User: I'm looking at a patch on a bacterial toxin where histidines, lysines and a phenylalanine crowd onto neighboring strands, with an acidic helix end close by. A binder has to cover rings, answer positive charge and satisfy exposed strand backbone, all at once. The target is a HicA family toxin from Bacteroidaceae, and the binder is a nanobody.
Target sequence: MILIFVSLRRGSSVLHNFFVKLLKRKEAGVKYNELERLLKKAGCKLVDDGGRHPTWFSPKTGKHFQTSHHKSEEVKPGTLKSIKRDAGID
Starting nanobody: QVQLQESGGGLVQAGGSLRLSCAASGTFIRVKDMGWYRQAPGKEREFVATILPNGETFYADSVKGRFTISRDNAKNTVYLQMNSLKPEDTAVYYCAVLARSLYDPDTIEDYWGQGTQVTVSS

Structure prediction before any mutation:
């Protein structure tokens, strides 16, 4: 649903306001399963799921980063910001 | 502080090969991911290849099977062997030492070389 609104970008102020609202929500209250969906949509690949932490790779940035096997836990805001940067998500 | 110097660029015919080298100076290079990026005129810089300290490698889909990244930790040098070159590989190639980010927005930076031109003629 969220990606449908993003893909329909037509310069409408309604879509802009909705997009800004989504960005604010993504700064807090994001769970690891939700983050993983964002990572997949951004083109990131899960490259190791057997270790202590799942490891991902972003072909946009060429960087690796770790997430959590605890899929329902909230991602701390600073961790979310760091992962978004390494993943190439603005 | 990290300094990076690329070499090995040049003009080559399509189907040919080139080997890029990047000598790095700094005290922490062995524990960092190293990589190659490229930028063609009018385009954004794009990922080409990366190599981890443990030797594991990753490639952009566009170069997989044609390019090989390797490193020599004793020399703090990373290499990019480019085979079966195509005109679309024409770009400035940048060496990079990549920051490892777990939760550290302000203290670790990527380091970039000056770039070396690769031109593939048809």
């Amino acid at each position: 649903m969220i990606l449908i609104f993003v893909s329909l970008r037509r310069g409408s102020s309604v879509l802009h306001n909705f997009f800004v609202k989504l960005l604010k929500r993504k700064e807090a209250g994001v769970k690891y399963n939700e983050l993983e969906r964002l990572l997949k949509k951004a083109g990131c690949k899960l490259v190791d799921d057997g270790g202590r932490h799942p490891t991902w790779f972003s072909p946009k940035t060429g960087k690796h980063f770790q997430t959590s096997h605890h899929k329902s836990e909230e991602v701390k805001p600073g961790t979310l910001k760091s992962i978004k940067r390494d993943a190439g998500i603005d | 502080q990290v300094q990076l110097q690329e070499s090995g660029g040049g003009l080559v015919q399509a189907g040919g090969s080139l080997r890029l080298s990047c000598a790095a100076s700094g005290t922490f290079i062995r524990v960092k991911d190293m990589g190659w990026y490229r930028q063609a005129p009018g385009k954004e810089r794009e990922f080409v290849a990366t190599i981890l300290p443990n030797g594991e490698t990753f490639y952009a889909d566009s170069v997989k099977g044609r390019f090989t990244i390797s490193r020599d930790n004793a020399k703090n040098t990373v290499y990019l062997q480019m085979n079966s070159l195509k005109p679309e590989d024409t770009a400035v190639y940048y060496c990079a030492v990549l920051a490892r980010s777990l939760y550290d927005p302000d203290t670790i930076e990527d380091y970039w070389g000056q770039g070396t031109q690769v031109t593939v003629s048809s």
How should I read the results, and where does this design begin?

Model: Read every structure and every verdict here as a prediction model's opinion of the interface; nothing has been measured at the bench. Residues are numbered sequentially along each chain. The starting nanobody has no reliably placed interface, so at first there are no contacts to reason from. It is the first baseline, and a variant replaces it only if it is predicted to be better.

User: Would you expect D to N at position 33, in CDR1, with A to Y at position 99, in CDR3, to help this binder engage the target?

Model: No, the pair is predicted to hinder engagement. N33 gives up a negative charge and Y99 adds a large aromatic ring, but neither the baseline nor the variant is placed reliably enough to show what these residues touch. The contacts leave the decline unexplained, and the baseline stays as it is.

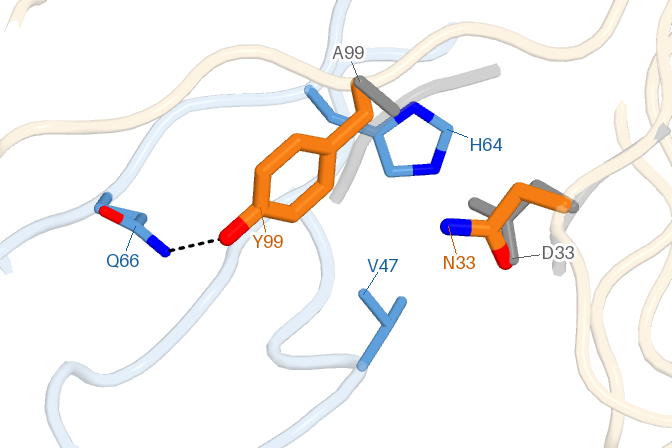
D33N and A99Y, with the old side chains in gray, the new ones in orange and target residues V47, H64 and Q66 in blue. The close-ups each come from a single predicted structure, whose polar contacts are dashed; the text follows the consensus of the predictions, so the two can differ.

User: Claim: the variant with L to K at position 52, in CDR2, and Y to M at position 103, in CDR3, is a better binder than the baseline. Agree or disagree?

Model: Disagree; it is predicted to be about equal. K52 swaps a greasy side chain for a charged one, and M103 swaps an aromatic ring for a flexible nonpolar chain. With no dependable pose on either side, we can't tell whether the two effects cancel or neither matters. Neither substitution is carried forward.

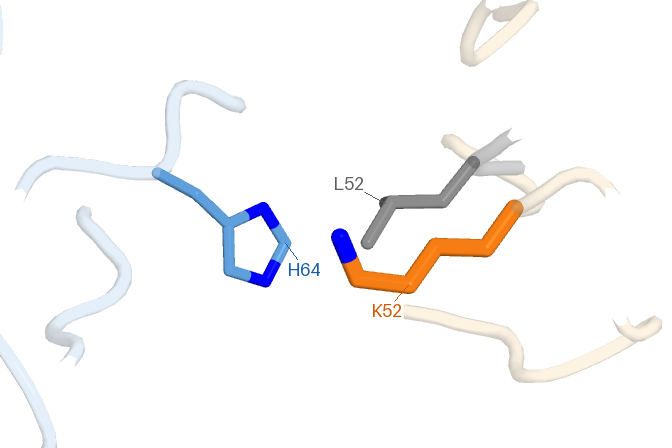
L52K in CDR2, with target residue H64.

User: If we introduce D to R at position 33 and L to R at position 98, near the start of CDR3, should we expect the binder to improve?

Model: No, the prediction is a decline. Both substitutions add positive charge, and the one at 33 also removes a negative one. Because this target site is rich in lysine, repulsion is a reasonable suspicion, though no trustworthy contact confirms it. The baseline holds.

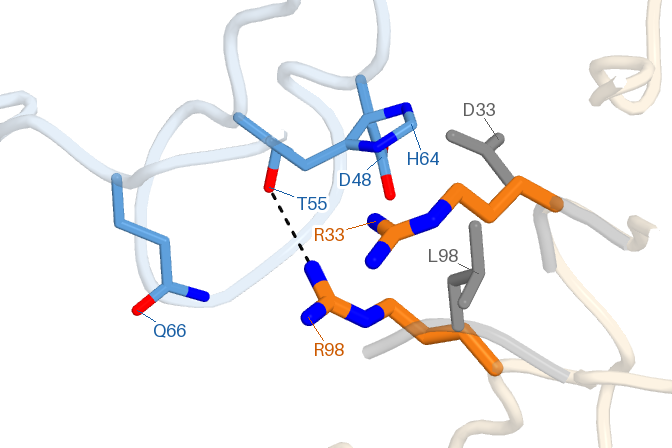
D33R and L98R, with target residues D48, T55, H64 and Q66.

User: Is L to N at position 98, together with S to T at position 101, also in CDR3, likely to strengthen binding?

Model: No, it probably weakens it, according to the prediction. N98 replaces a nonpolar side chain with a polar one, while T101 keeps the hydroxyl and adds a methyl group. The interface is still unresolved, so the blame can't be divided between them. Both are dropped.

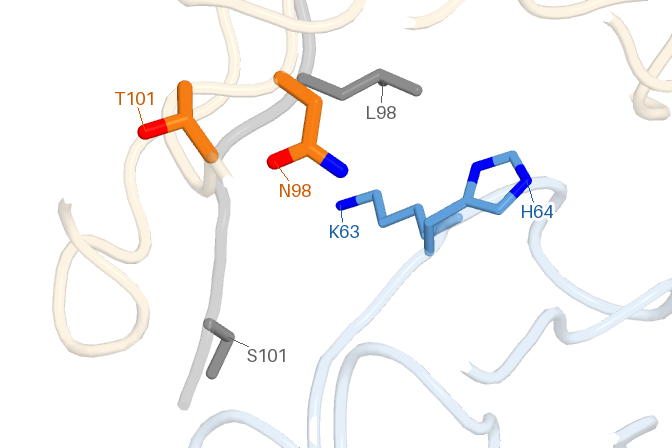
L98N and S101T, with target residues K63 and H64.

User: Is binding lost with L to M at position 98 and Y to W at position 103?

Model: Yes, predicted binding declines. These are conservative changes: M98 stays nonpolar and W103 stays aromatic, only larger. No reliable contacts show why even these mild swaps cost something, and the baseline is again unchanged.

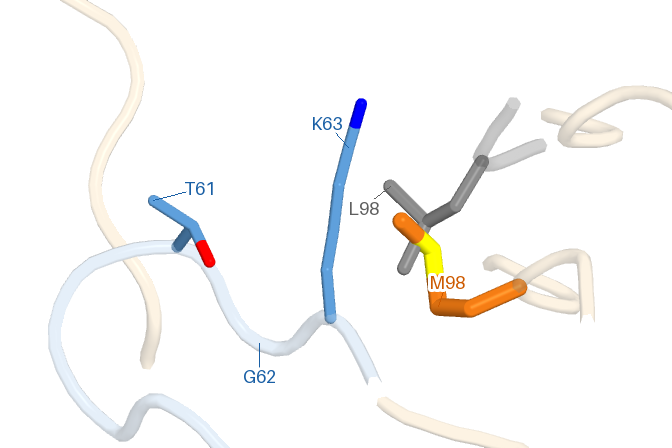
L98M in CDR3, with target residues T61, G62 and K63.

User: Is this binder improved by three CDR3 substitutions together: A to D at position 99, S to D at position 101 and Y to Q at position 103?

Model: It appears not; predicted binding worsens. The variant gains two negative charges and loses an aromatic ring. Acids might seem welcome beside the target's lysines, but the model finds no dependable arrangement that uses them. The baseline remains the starting design.

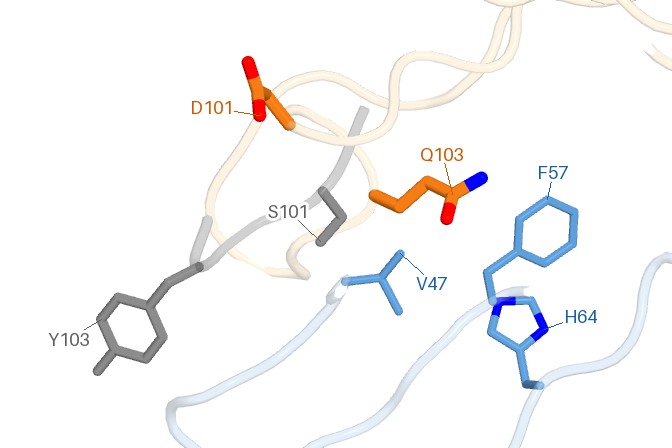
S101D and Y103Q, with target residues V47, F57 and H64.

User: Would you expect F to Y at position 58, in CDR2, with P to Y at position 105, in CDR3, to help this binder engage the target?

Model: Yes, it should help, and the predicted gain is large. A confident interface now appears. Y58 packs against the target's F57 and H64, while Y105 makes no steady contact. Y58 keeps the aromatic ring and adds a hydroxyl, which may suit a site mixing greasy and polar rings, but the two substitutions arrive together and can't be credited separately. Both carry forward into the new baseline.

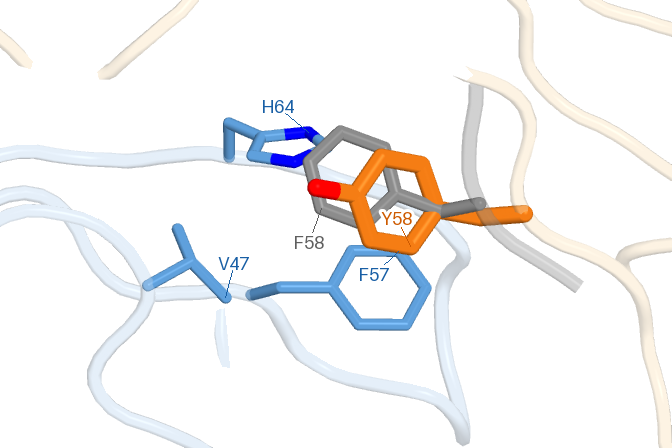
F58Y in CDR2, with target residues V47, F57 and H64.

User: Claim: from that baseline, the variant with L to V at position 52, Y to I at position 58 and Y to F at position 103 is a better binder. Agree or disagree?

Model: Disagree; it is predicted to bind worse. In the baseline, L52 packs on H64, Y58 covers F57 and H64, and Y103 packs on H53 and S68 while its backbone hydrogen-bonds to Q66. In the variant, V52 only grazes H64, I58 keeps F57 alone, and F103 keeps H53 alone. The binder's T50 also loses its hydrogen bond to the backbone of G62. Smaller side chains in CDR2 probably leave H64 less covered. The baseline keeps L52, Y58 and Y103.

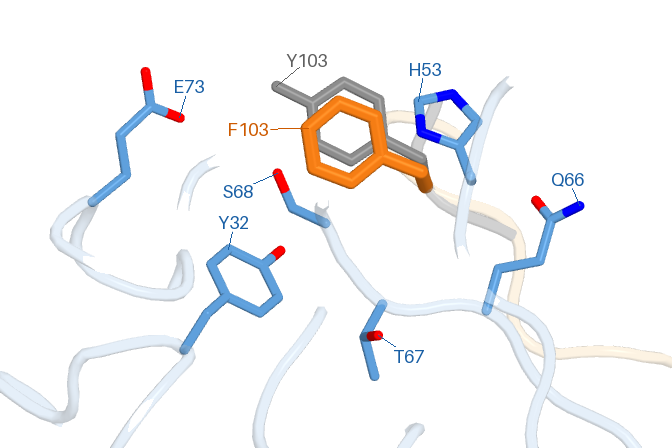
Y103F in CDR3, with target residues Y32, H53, Q66, T67, S68 and E73.

User: If we introduce L to H at position 102 and D to S at position 110, both in CDR3, should we expect the binder to improve?

Model: No, expect a decline, by this prediction. L102 has only a marginal contact with Q66, but D110 forms a salt bridge with the target's K63. H102 and S110 make no steady contact, and the binder settles into a different pose. Losing the negative charge opposite K63 is a plausible cause, since serine can't replace it. Neither change is kept.

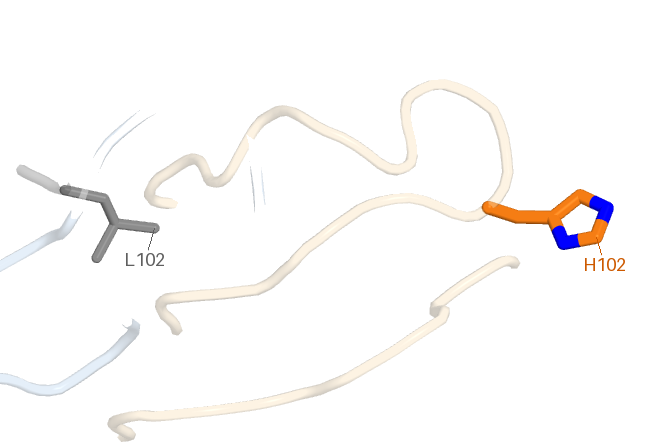
L102H in CDR3, where no target residue lies close enough to be drawn.

User: Is R to H at position 100, with Y to H at position 103, likely to strengthen binding?

Model: No, it probably weakens it, and the predicted drop is large. R100 packs on H64 in the baseline, and Y103 lies against H53 and S68. With histidine at both positions, the confident pose disappears. A polar imidazole may be a poor substitute for the packing at 103, though the paired change doesn't isolate that position. R100 and Y103 stay.

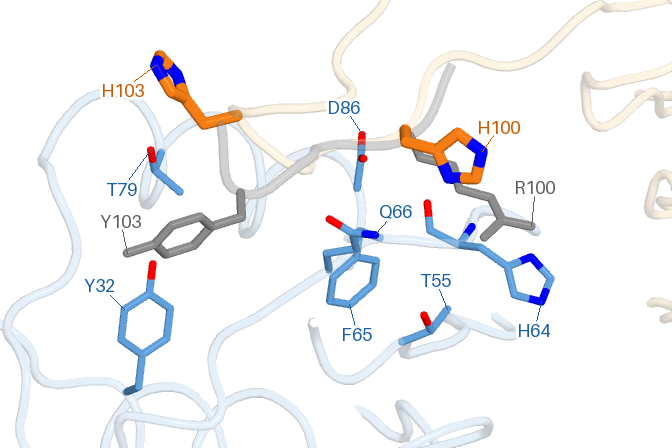
R100H and Y103H, laid onto the earlier pose, with target residues including H64, Q66, T79 and D86.

User: Is binding lost with T to L at position 50 and L to S at position 52, both in CDR2?

Model: Yes, predicted binding declines, and heavily. The T50 side chain hydrogen-bonds to the backbone of G62, and L52 packs on H64. L50 has no side-chain group to make that hydrogen bond, and S52 offers little nonpolar surface. The pose is no longer confident, which fits the loss of both contacts, and the baseline is unchanged.

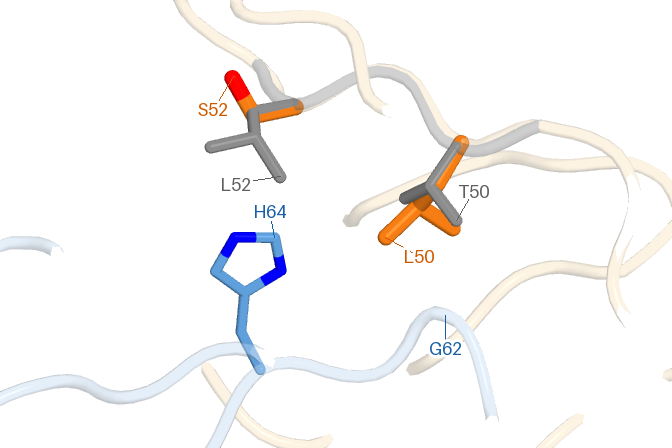
T50L and L52S, laid onto the earlier pose, with target residues G62 and H64.

User: Is this binder improved by V to S at position 31, in CDR1, with Y to V at position 103 and Y to G at position 105?

Model: It appears so; this variant is predicted to be better. Positions 31 and 105 make no steady contact before or after. At 103, the tyrosine packs on H53 and S68, whereas V103 packs on H53, Q66, T67 and S68, although the backbone hydrogen bond to Q66 is not seen in this pose. A compact nonpolar side chain may nestle more closely here, but the other two changes could contribute. All three join the baseline.

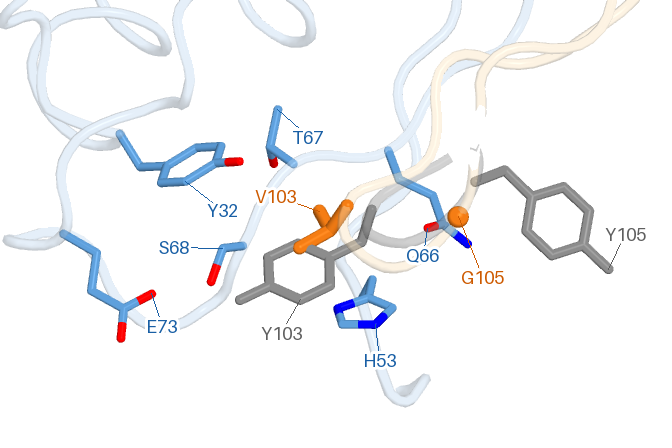
Y103V and Y105G, with target residues Y32, H53, Q66, T67, S68 and E73.

User: Would you expect L to Y at position 98, with T to V at position 107, also in CDR3, to help this binder engage the target?

Model: No, it should hinder engagement, and the predicted loss is large. L98 packs on the target's K63, while T107 has only a faint contact with S82. The variant has no dependable pose. The bulk of Y98 may be hard to accommodate, but T107V comes with it, so that remains a suspicion. The baseline keeps L98 and T107.

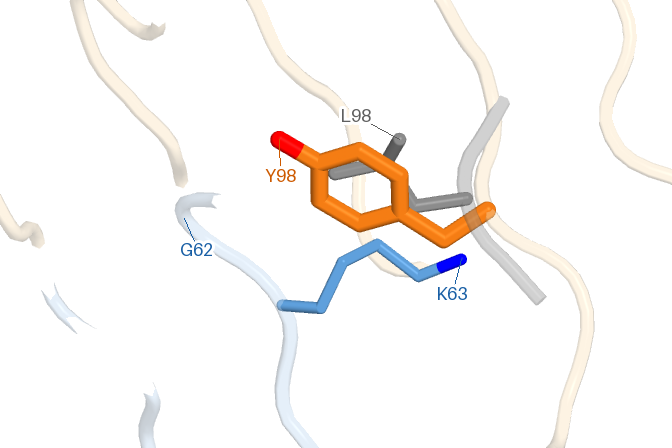
L98Y in CDR3, laid onto the earlier pose, with target residues G62 and K63.

User: Claim: the variant with R to Y at position 100 and D to Y at position 110 is a better binder than the baseline. Agree or disagree?

Model: Disagree; it is predicted to bind far worse. R100 packs on H64, and D110 pairs its negative charge with K63. Tyrosine can pack, but it can't supply that charge at 110, which probably contributes to the loss of a confident pose. The pair leaves R100's share unsettled, and both original residues stay.

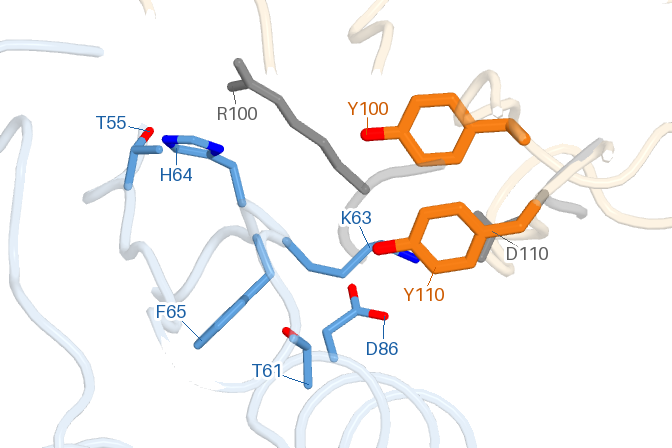
R100Y and D110Y, laid onto the earlier pose, with target residues including K63, H64, F65 and D86.

User: If we introduce S to R at position 101 and V to Q at position 103, should we expect the binder to improve?

Model: No, expect a steep decline, by this prediction. S101 is a hub: its side chain hydrogen-bonds to S82 and D86, and its backbone to Q66 and D86. R101 gains a salt bridge with D86 but loses those hydrogen bonds and sits near K63, a like charge. Q103 keeps only H53 of V103's four packing partners. One salt bridge probably doesn't repay the lost network. S101 and V103 remain.

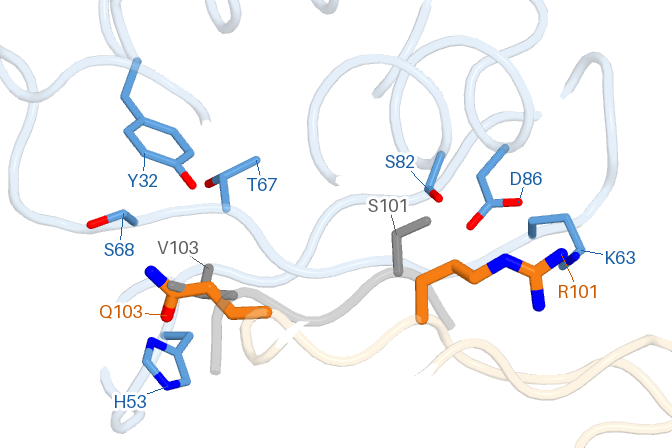
S101R and V103Q, with target residues including H53, K63, S82 and D86.

User: Is L to I at position 52, with T to P at position 107, likely to strengthen binding?

Model: Yes, likely; the variant is predicted to be better. I52 packs on H64 just as L52 does, and P107 gives up only the faint touch on S82. The contacts don't explain the gain or show which substitution brings it. Both are carried forward.

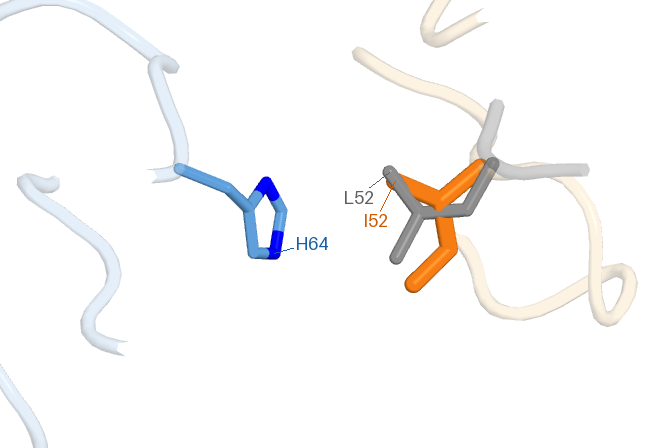
L52I in CDR2, with target residue H64.

User: So which design stands as the overall best, and what does this target want from a binder?

Model: The best is that last variant, carrying V31S, L52I, F58Y, Y103V, P105G and T107P relative to the start. It is predicted to be far better than the starting design, with a confident modelled interface.
Final nanobody: QVQLQESGGGLVQAGGSLRLSCAASGTFIRSKDMGWYRQAPGKEREFVATIIPNGETYYADSVKGRFTISRDNAKNTVYLQMNSLKPEDTAVYYCAVLARSLVDGDPIEDYWGQGTQVTVSS

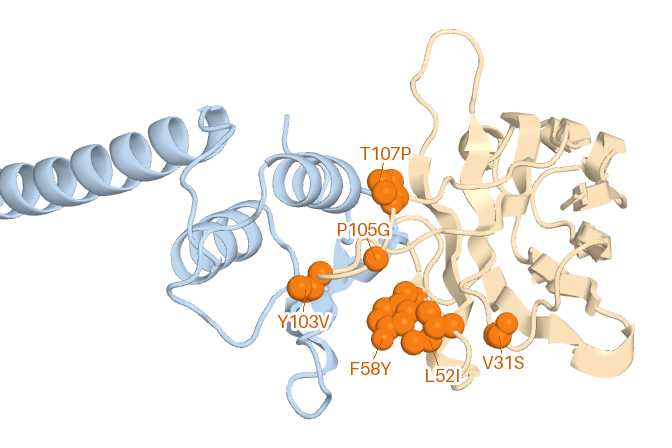
The whole final complex, with the target in pale blue, the binder in pale orange and the side chains that differ from the start as orange spheres.

The predictions favor a CDR2 that covers H64 and F57: a branched nonpolar residue at 52, isoleucine best so far, and tyrosine at 58. Shrinking 52 to valine or serine accompanies losses. Threonine at 50 is worth keeping for its hydrogen bond to the backbone of G62. From the framework, Y37 and F47 add packing around T61.

In CDR3, keep a small hydroxyl residue, serine, at 101; threonine, aspartate and arginine all appear in weaker variants. At 103, valine packs well against H53, Q66, T67 and S68, and in the final pose its backbone also hydrogen-bonds to Q66. Glutamine and histidine there accompany losses. Keep an acid at 110 to meet K63, leucine at 98 and arginine at 100; every replacement tried at these three comes in a weaker variant. A99 contributes a backbone hydrogen bond to K63, and both larger residues tried there fare worse.

Avoid giving up the charge at 110 or the hydrogen bonds at 101 for bulk. Hold these lessons with some doubt, because every variant changes at least two positions. D33 is a reminder of that: both variants that alter it are weaker, yet it has no contact in the final interface to explain why. Positions 31, 105 and 107 touch nothing steadily there, so they look like the freer places to explore.